Side-chain replacements in a minibinder against a VRR-NUC domain-containing protein

The binder covers a surface of strands, adjoining loops and helices on a VRR-NUC domain-containing protein from Actinomycetes. The binder itself has 65 residues and three helices. All structures and outcomes here are model predictions, untested by experiment.

Target sequence: MSAWVRRNTAVESDVEKHLLAACRQAGFLCLKFTSPARSGVPDRALITKAATVFVELKRPGQTPRRQQEEMQKKMRRAGAVVANASTVAEVEALVDELVSFNENCPTLHETGLGS

Starting binder sequence: QNEDYKEAVKERHKKQMKIALDIAQDEKEYKKFFKELAKEYLETDDEDIKFALEAAIEMVKEELQ

Predicted structure:
């Protein structure tokens, strides 16, 4: 009996599924954010009660594309919040940070950013 | 006092969404994204999320004109 079978390996699709599940548990919307006309657009827009942020999901071992880096820099220079995540642990950390921000900043005071 | 909080939240959402749409998407894609936001607005029962979606929808409507 030599079946393929056991999977304990995290892949990019597993990271995305975990992001969706973590957002659902936190009460955040995780919307697909795509543009066929633009290169390097972040994969997801996360809508929370306190903020909207953008997330790029990277595959483990994938070389970062220059167009993705350039788009993120442009968005950040204009004032957007863009995060990257390529592991389940990074997704958990990102969502935990957003949960903490939503709970601890009723007037949306971002320490050092725009209170 | 709660009005100051709501206004700050609204402006943050509008700013983030405007930057993303102006930089990351073209004007034709705004209609597709507006439809998705409106669908989520109608489907969610979370009033805080509805408020965030209202801010984003308002910004996108302004861009579609």
């Amino acid at each position: 009996m030599s079946a393929w079978v056991r999977r304990n390996t995290a892949v990019e699709s597993d990271v995305e599924k975990h992001l969706l599940a973590a957002c659902r548990q936190a009460g955040f919307l995780c919307l697909k954010f795509t543009s066929p006309a633009r290169s390097g657009v972040p994969d997801r827009a996360l809508i929370t009660k306190a903020a909207t942020v953008f997330v790029e999901l990277k595959r483990p071992g994938q070389t970062p594309r220059r167009q993705q880096e350039e788009m993120q820099k442009k968005m950040r220079r204009a004032g957007a919040v863009v995060a990257n995540a390529s592991t389940v642990a990074e997704v958990e950390a990102l969502v935990d940070e957003l949960v903490s921000f939503n709970e601890n900043c009723p007037t949306l005071h971002e320490t050092g950013l725009g209170s | 006092q709660n009005e100051d909080y709501k206004e700050a939240v609204k402006e943050r959402h509008k700013k983030q969404m405007k930057i993303a749409l102006d930089i990351a998407q073209d004007e034709k894609e705004y209609k597709k994204f507006f439809k998705e936001l409106a669908k989520e607005y109608l489907e969610t029962d979370d009033e805080d999320i509805k408020f965030a979606l209202e801010a984003a929808i308002e910004m996108v409507k302004e861009e579609l004109q």

Initially, the binder's first helix runs from target P106 and L108, past T52, to a nonpolar region around target F33, F54 and M75. The second helix meets target L29, L31, F33 and P36, and the third meets target L29, T48 and K49. Each candidate is one replacement in the running best, which begins as the starting binder.

(1) Bearing the E36D replacement, the binder is predicted to bind the target with essentially unchanged strength. Neither acid makes a steady target contact from this position in the second helix, so shortening it probably costs little. E36 stays.

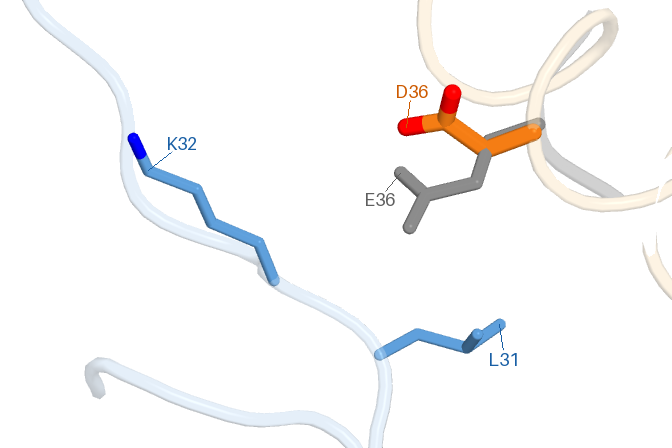
E36D near target L31 and K32, with the old side chain gray, the new one orange and target residues blue. Here and below, any dashes link polar atoms that lie close in one sampled model; the text counts only contacts that most of the models share.

(2) A20G is a predicted improvement on the running best. In the first helix, A20 rests against target F33 and F54, whereas glycine only grazes these and M75. Binder A24 gains contact with target M75. Glycine usually destabilizes a helix, but removing the methyl group may let this one settle closer to the target. A20G is carried forward.

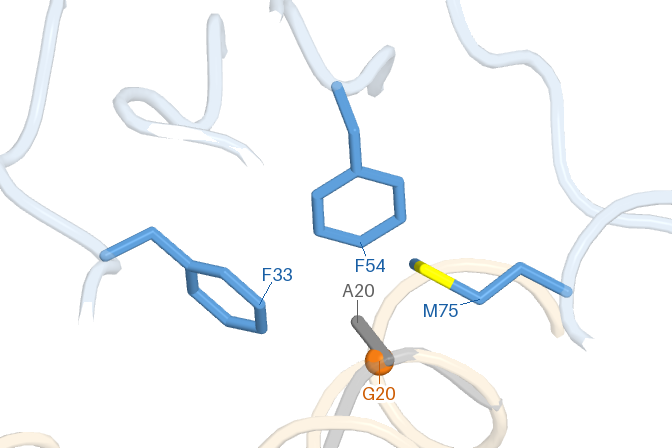
A20G with target F33, F54 and M75.

(3) A52K likely makes the binder much looser than the running best. The third-helix alanine scarcely reaches target I47 and T48. Lysine presses against both and K49, and hydrogen bonds to the backbone of target T48 and A51. However, binder H13 loses its bond to target K49 and its contact with A51, suggesting that the long, charged side chain intrudes on an occupied site. A52 stays.

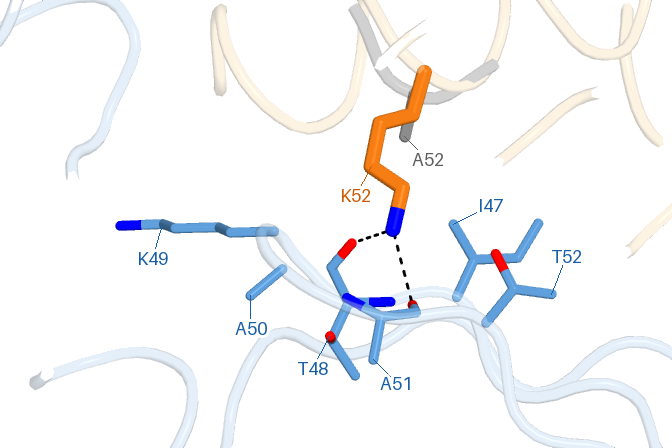
A52K with target residues I47 through T52.

(4) When M17Q is introduced into the running best, predicted binding is greatly weakened. M17, in the first helix, only brushes target I47 and T52. Glutamine hydrogen bonds to T52, but the pose shifts, and binder I23 and A24 lose contacts with target R38, K74 and F33. Methionine may supply nonpolar support that an amide cannot. The replacement is dropped.

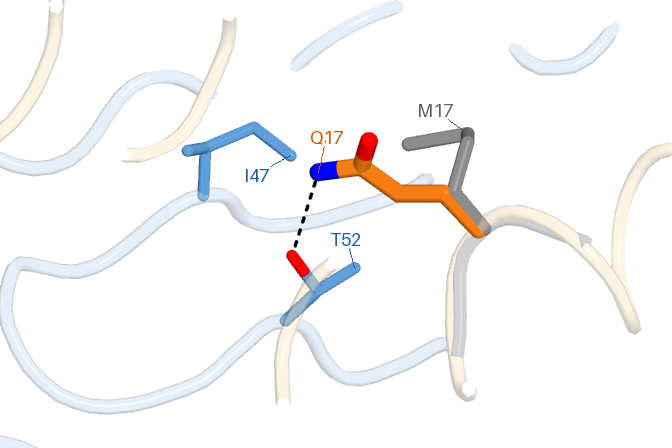
M17Q with target I47 and T52.

(5) H13F on the binder lowers predicted binding. This first-helix histidine hydrogen bonds to target T52 and the backbone of K49. Phenylalanine lies against target K49, A50 and A51, but its ring can form neither bond, which plausibly explains the decline. H13 is retained.

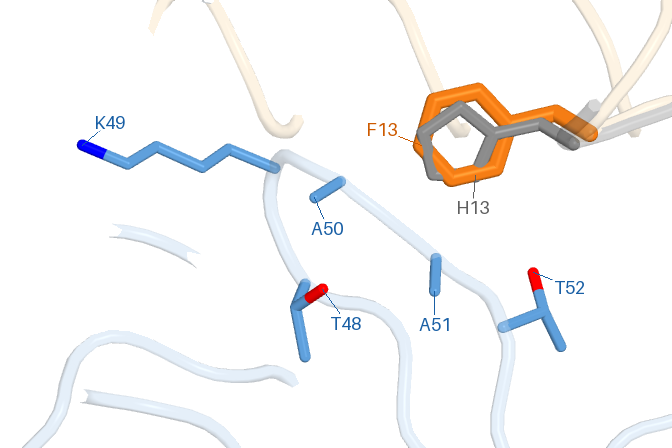
H13F with target residues T48 through T52.

(6) With G20S, predicted binding goes down sharply. Serine restores the contact with target F33 and F54 that alanine had, while binder Q16 loses its hold on target A80 and V81. Both alanine and serine fare worse than glycine, consistent with a tight space, and a hydroxyl against aromatic rings may add a desolvation cost. G20 stays.

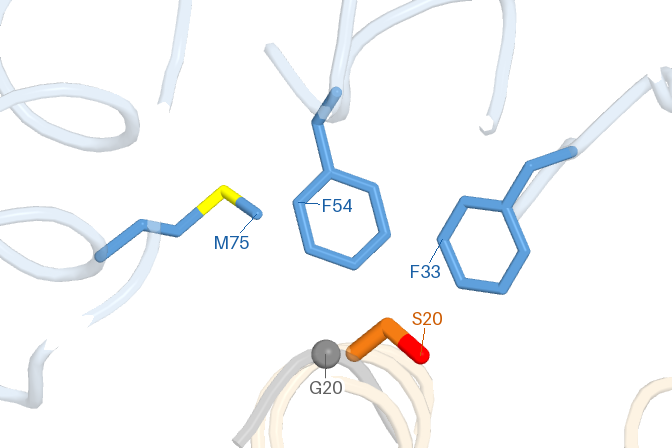
G20S with target F33, F54 and M75.

(7) Bearing A24Y, the binder is expected to bind about as strongly as before. At the end of the first helix, alanine contacts target F33, V41 and M75, whereas tyrosine contacts F33 and S35. The ring seems to exchange contacts without a net gain, and A24 is kept.

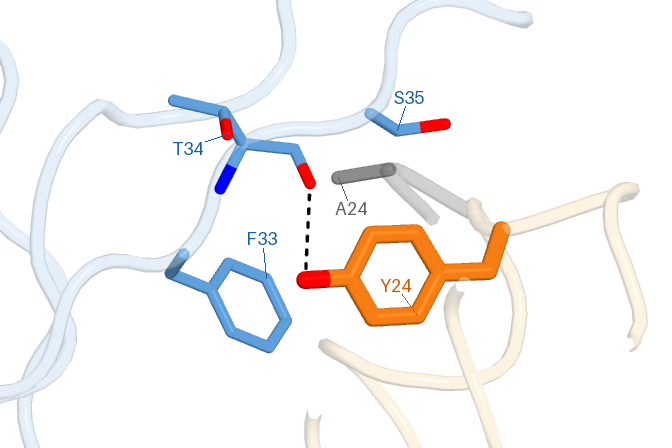
A24Y with target F33, T34 and S35, the old binder overlaid on the new pose.

(8) Q1N gives no appreciable predicted change from the running best. Neither amide engages the target steadily from the binder's N-terminus, so its length appears unimportant. Q1 stays.

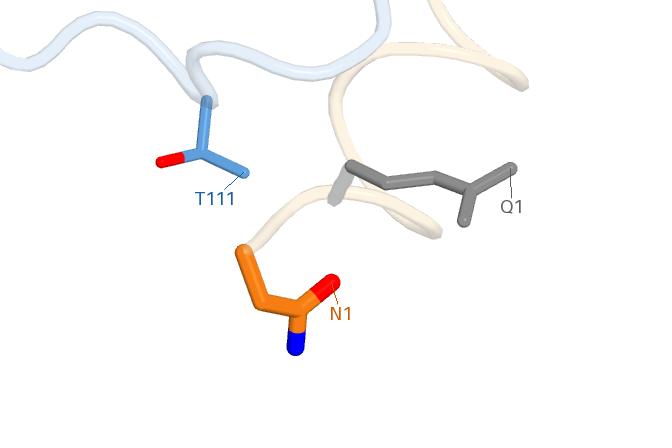
Q1N with target T111, the old binder overlaid on the new pose.

(9) I23F likely leaves the binder neither tighter nor looser. I23, in the first helix, contacts target K74 and M75 and forms a backbone hydrogen bond with R38. Phenylalanine adds target M71 but lacks that bond, and binder residues 24 to 26 each lose contact with part of the target. Gains and losses may cancel. I23 is retained.

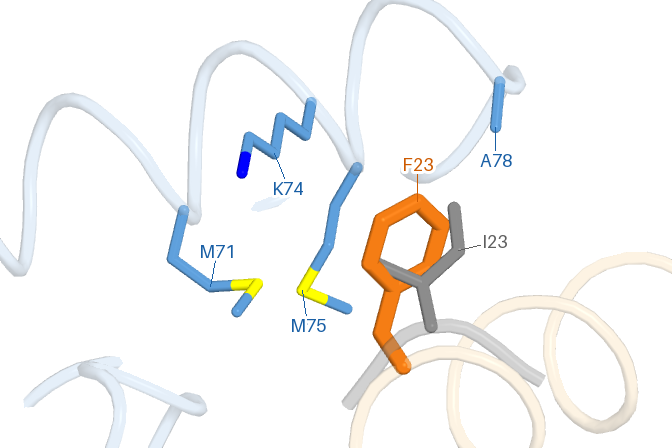
I23F with target M71, K74, M75 and A78.

(10) When E29L is introduced, predicted binding improves. The second-helix glutamate lies against target S35 and P36, while leucine reaches target F33, T34 and S35. Binder L21 also gains target F33, and I23 gains M71. Binder Q16 trades target G79, A80 and V81 for a backbone bond at T52. A nonpolar side chain probably suits the target's aromatic ring better than a carboxylate does. E29L is carried forward.

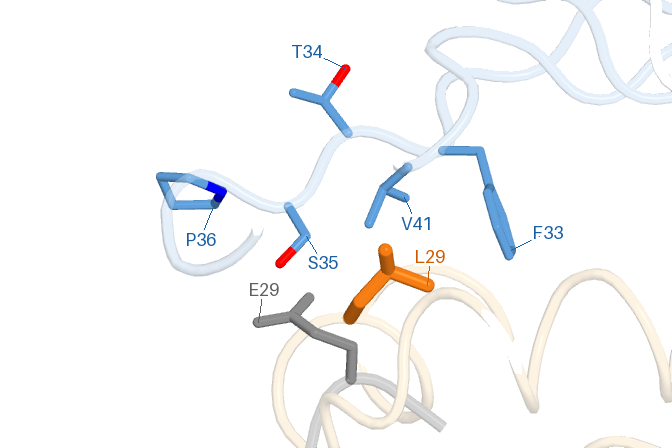
E29L with target F33, T34, S35, P36 and V41.

(11) Y5F on the binder leaves predicted binding roughly flat. Early in the first helix, the ring's contacts move from target P106 to T107 and T111, and binder Q16 returns to target G79, A80 and V81. The hydroxyl appears dispensable, but Y5 stays.

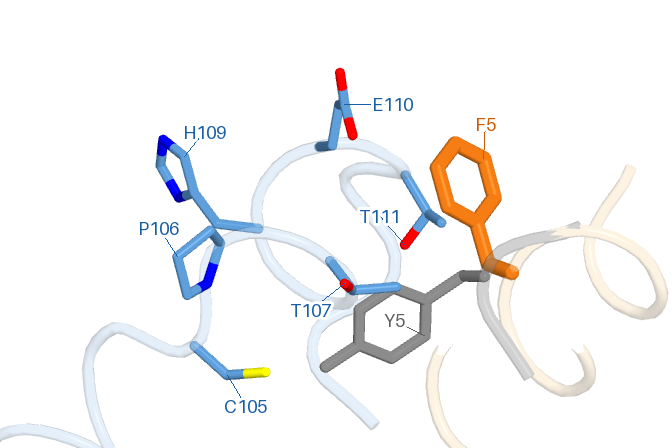
Y5F with target C105, P106, T107, H109, E110 and T111.

(12) With K15R, predicted binding stays about level. The first-helix lysine has no steady target partner, whereas arginine hydrogen bonds to the backbone of target A78. Competition from water may leave such a bond worth little. K15 is kept.

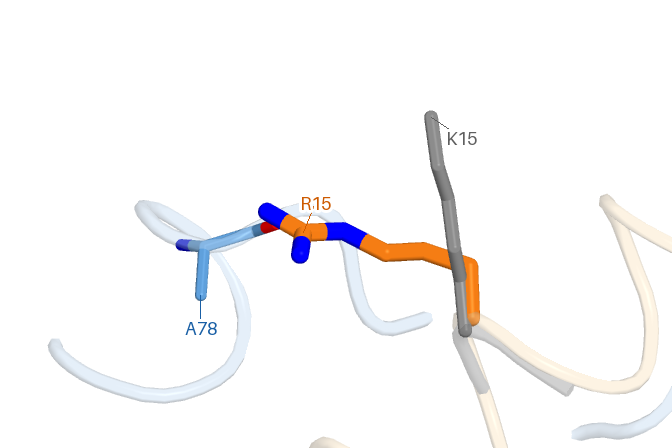
K15R with target A78.

(13) Bearing I19V, the binder is predicted to bind more strongly. Both residues contact target M75, A78 and A80 from the first helix, so the contacts do not explain the gain. The shorter branched side chain may simply fit more easily. I19V is carried forward.

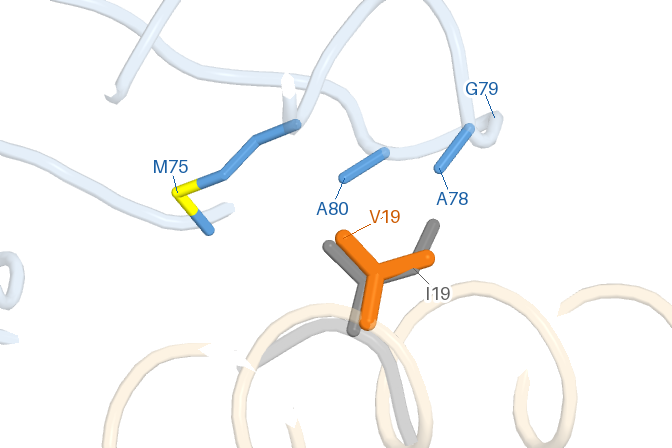
I19V with target M75, A78, G79 and A80.

(14) I23M is a predicted regression from the running best. Isoleucine now contacts target M71 and M75. Methionine keeps these and adds K74 and a backbone bond to R38, while binder L29 loses target S35. The contacts offer no clear cause, although methionine is more flexible than isoleucine or the tolerated phenylalanine and may cost more to immobilize. I23 stays.

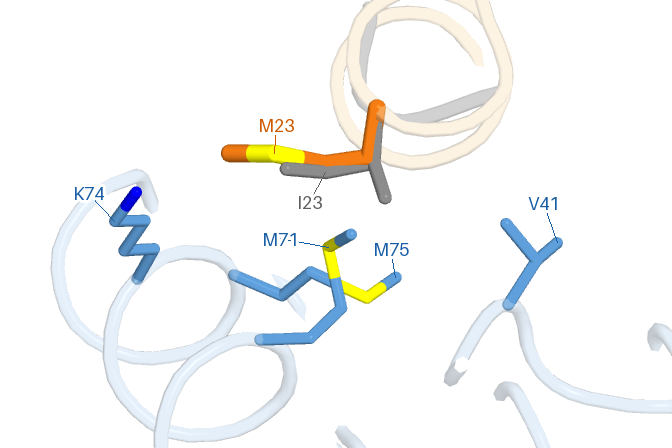
I23M with target V41, M71, K74 and M75.

(15) Q16H likely makes the binder looser. Like glutamine, histidine at this first-helix position hydrogen bonds to the backbone of target T52, and it also touches A51 and V81. Binder Y5 loses target C105. The rigid ring may adapt less well than glutamine, whose partners vary between candidates. Q16 is retained.

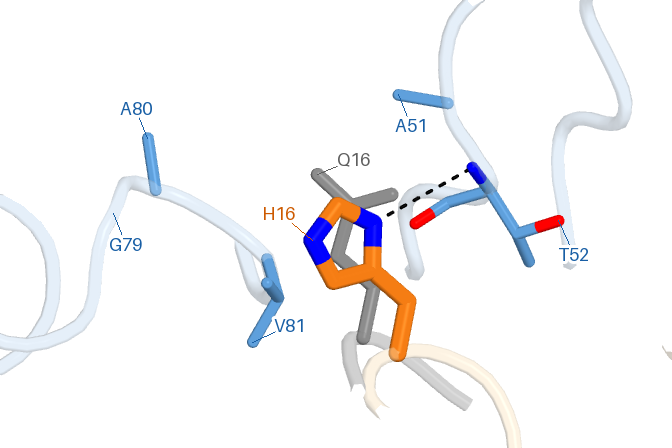
Q16H with target A51, T52, G79, A80 and V81.

(16) When D48E is introduced, predicted binding is left essentially unchanged. Either acid lies against target K49 from the third helix, so the preserved charge and partner may matter more than length. D48 stays.

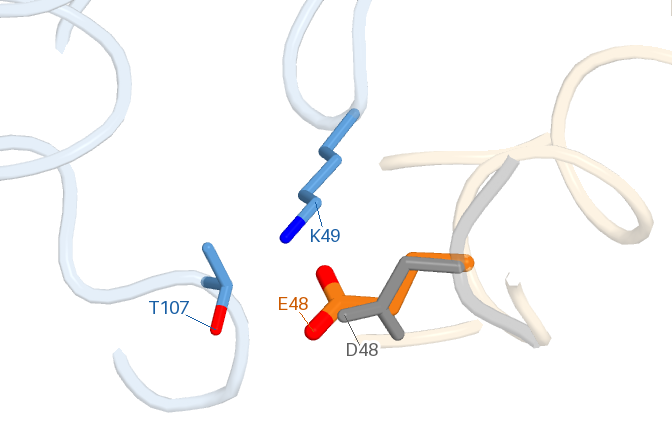
D48E with target K49 and T107.

(17) E40L on the binder sends predicted binding far down. From the second helix, glutamate contacts target L29 and L31. The binder adopts a different pose, with leucine against target F54, A78, G79 and A80. Although its original neighbors are nonpolar, glutamate may help set the orientation by keeping this edge of the binder toward water. E40 is kept.

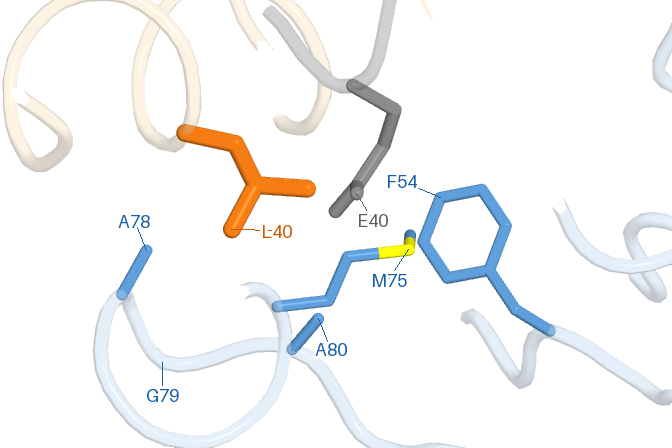
E40L with target F54, M75, A78, G79 and A80, the old binder overlaid on the new pose.

The best design overall is candidate 13, carrying I19V+A20G+E29L. It is predicted to bind far better than the starting binder, and its interface is modelled with confidence.

Final binder sequence: QNEDYKEAVKERHKKQMKVGLDIAQDEKLYKKFFKELAKEYLETDDEDIKFALEAAIEMVKEELQ

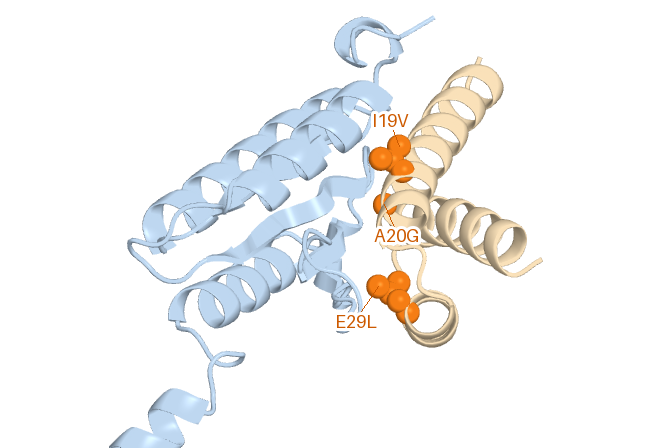
The whole final complex, with the target pale blue, the binder pale orange and side chains that differ from the start as orange spheres.

For this target, the predictions favor a compact first-helix face: valine at binder position 19 against target M75, A78 and A80, glycine at 20 near target F33 and F54, and isoleucine or phenylalanine at 23 beside target M71 and M75. They favor leucine at 29, which joins binder L21 and F33 around target F33. Along the target's K49 to T52 segment, they favor hydrogen bonding from binder H13 and Q16, with nonpolar M17 and small A52 nearby. Binder E40 is best kept beside target L29 and L31, and either acid serves at 48. Binder R12, L37, I49 and L53 also contact the target but were never varied.

The predictions disfavor a side chain at binder position 20, lysine at 52, glutamine at 17, phenylalanine at 13, histidine at 16, methionine at 23 and leucine at 40. Several of these add contacts or hydrogen bonds yet weaken predicted binding, so a new contact is best judged alongside what it displaces.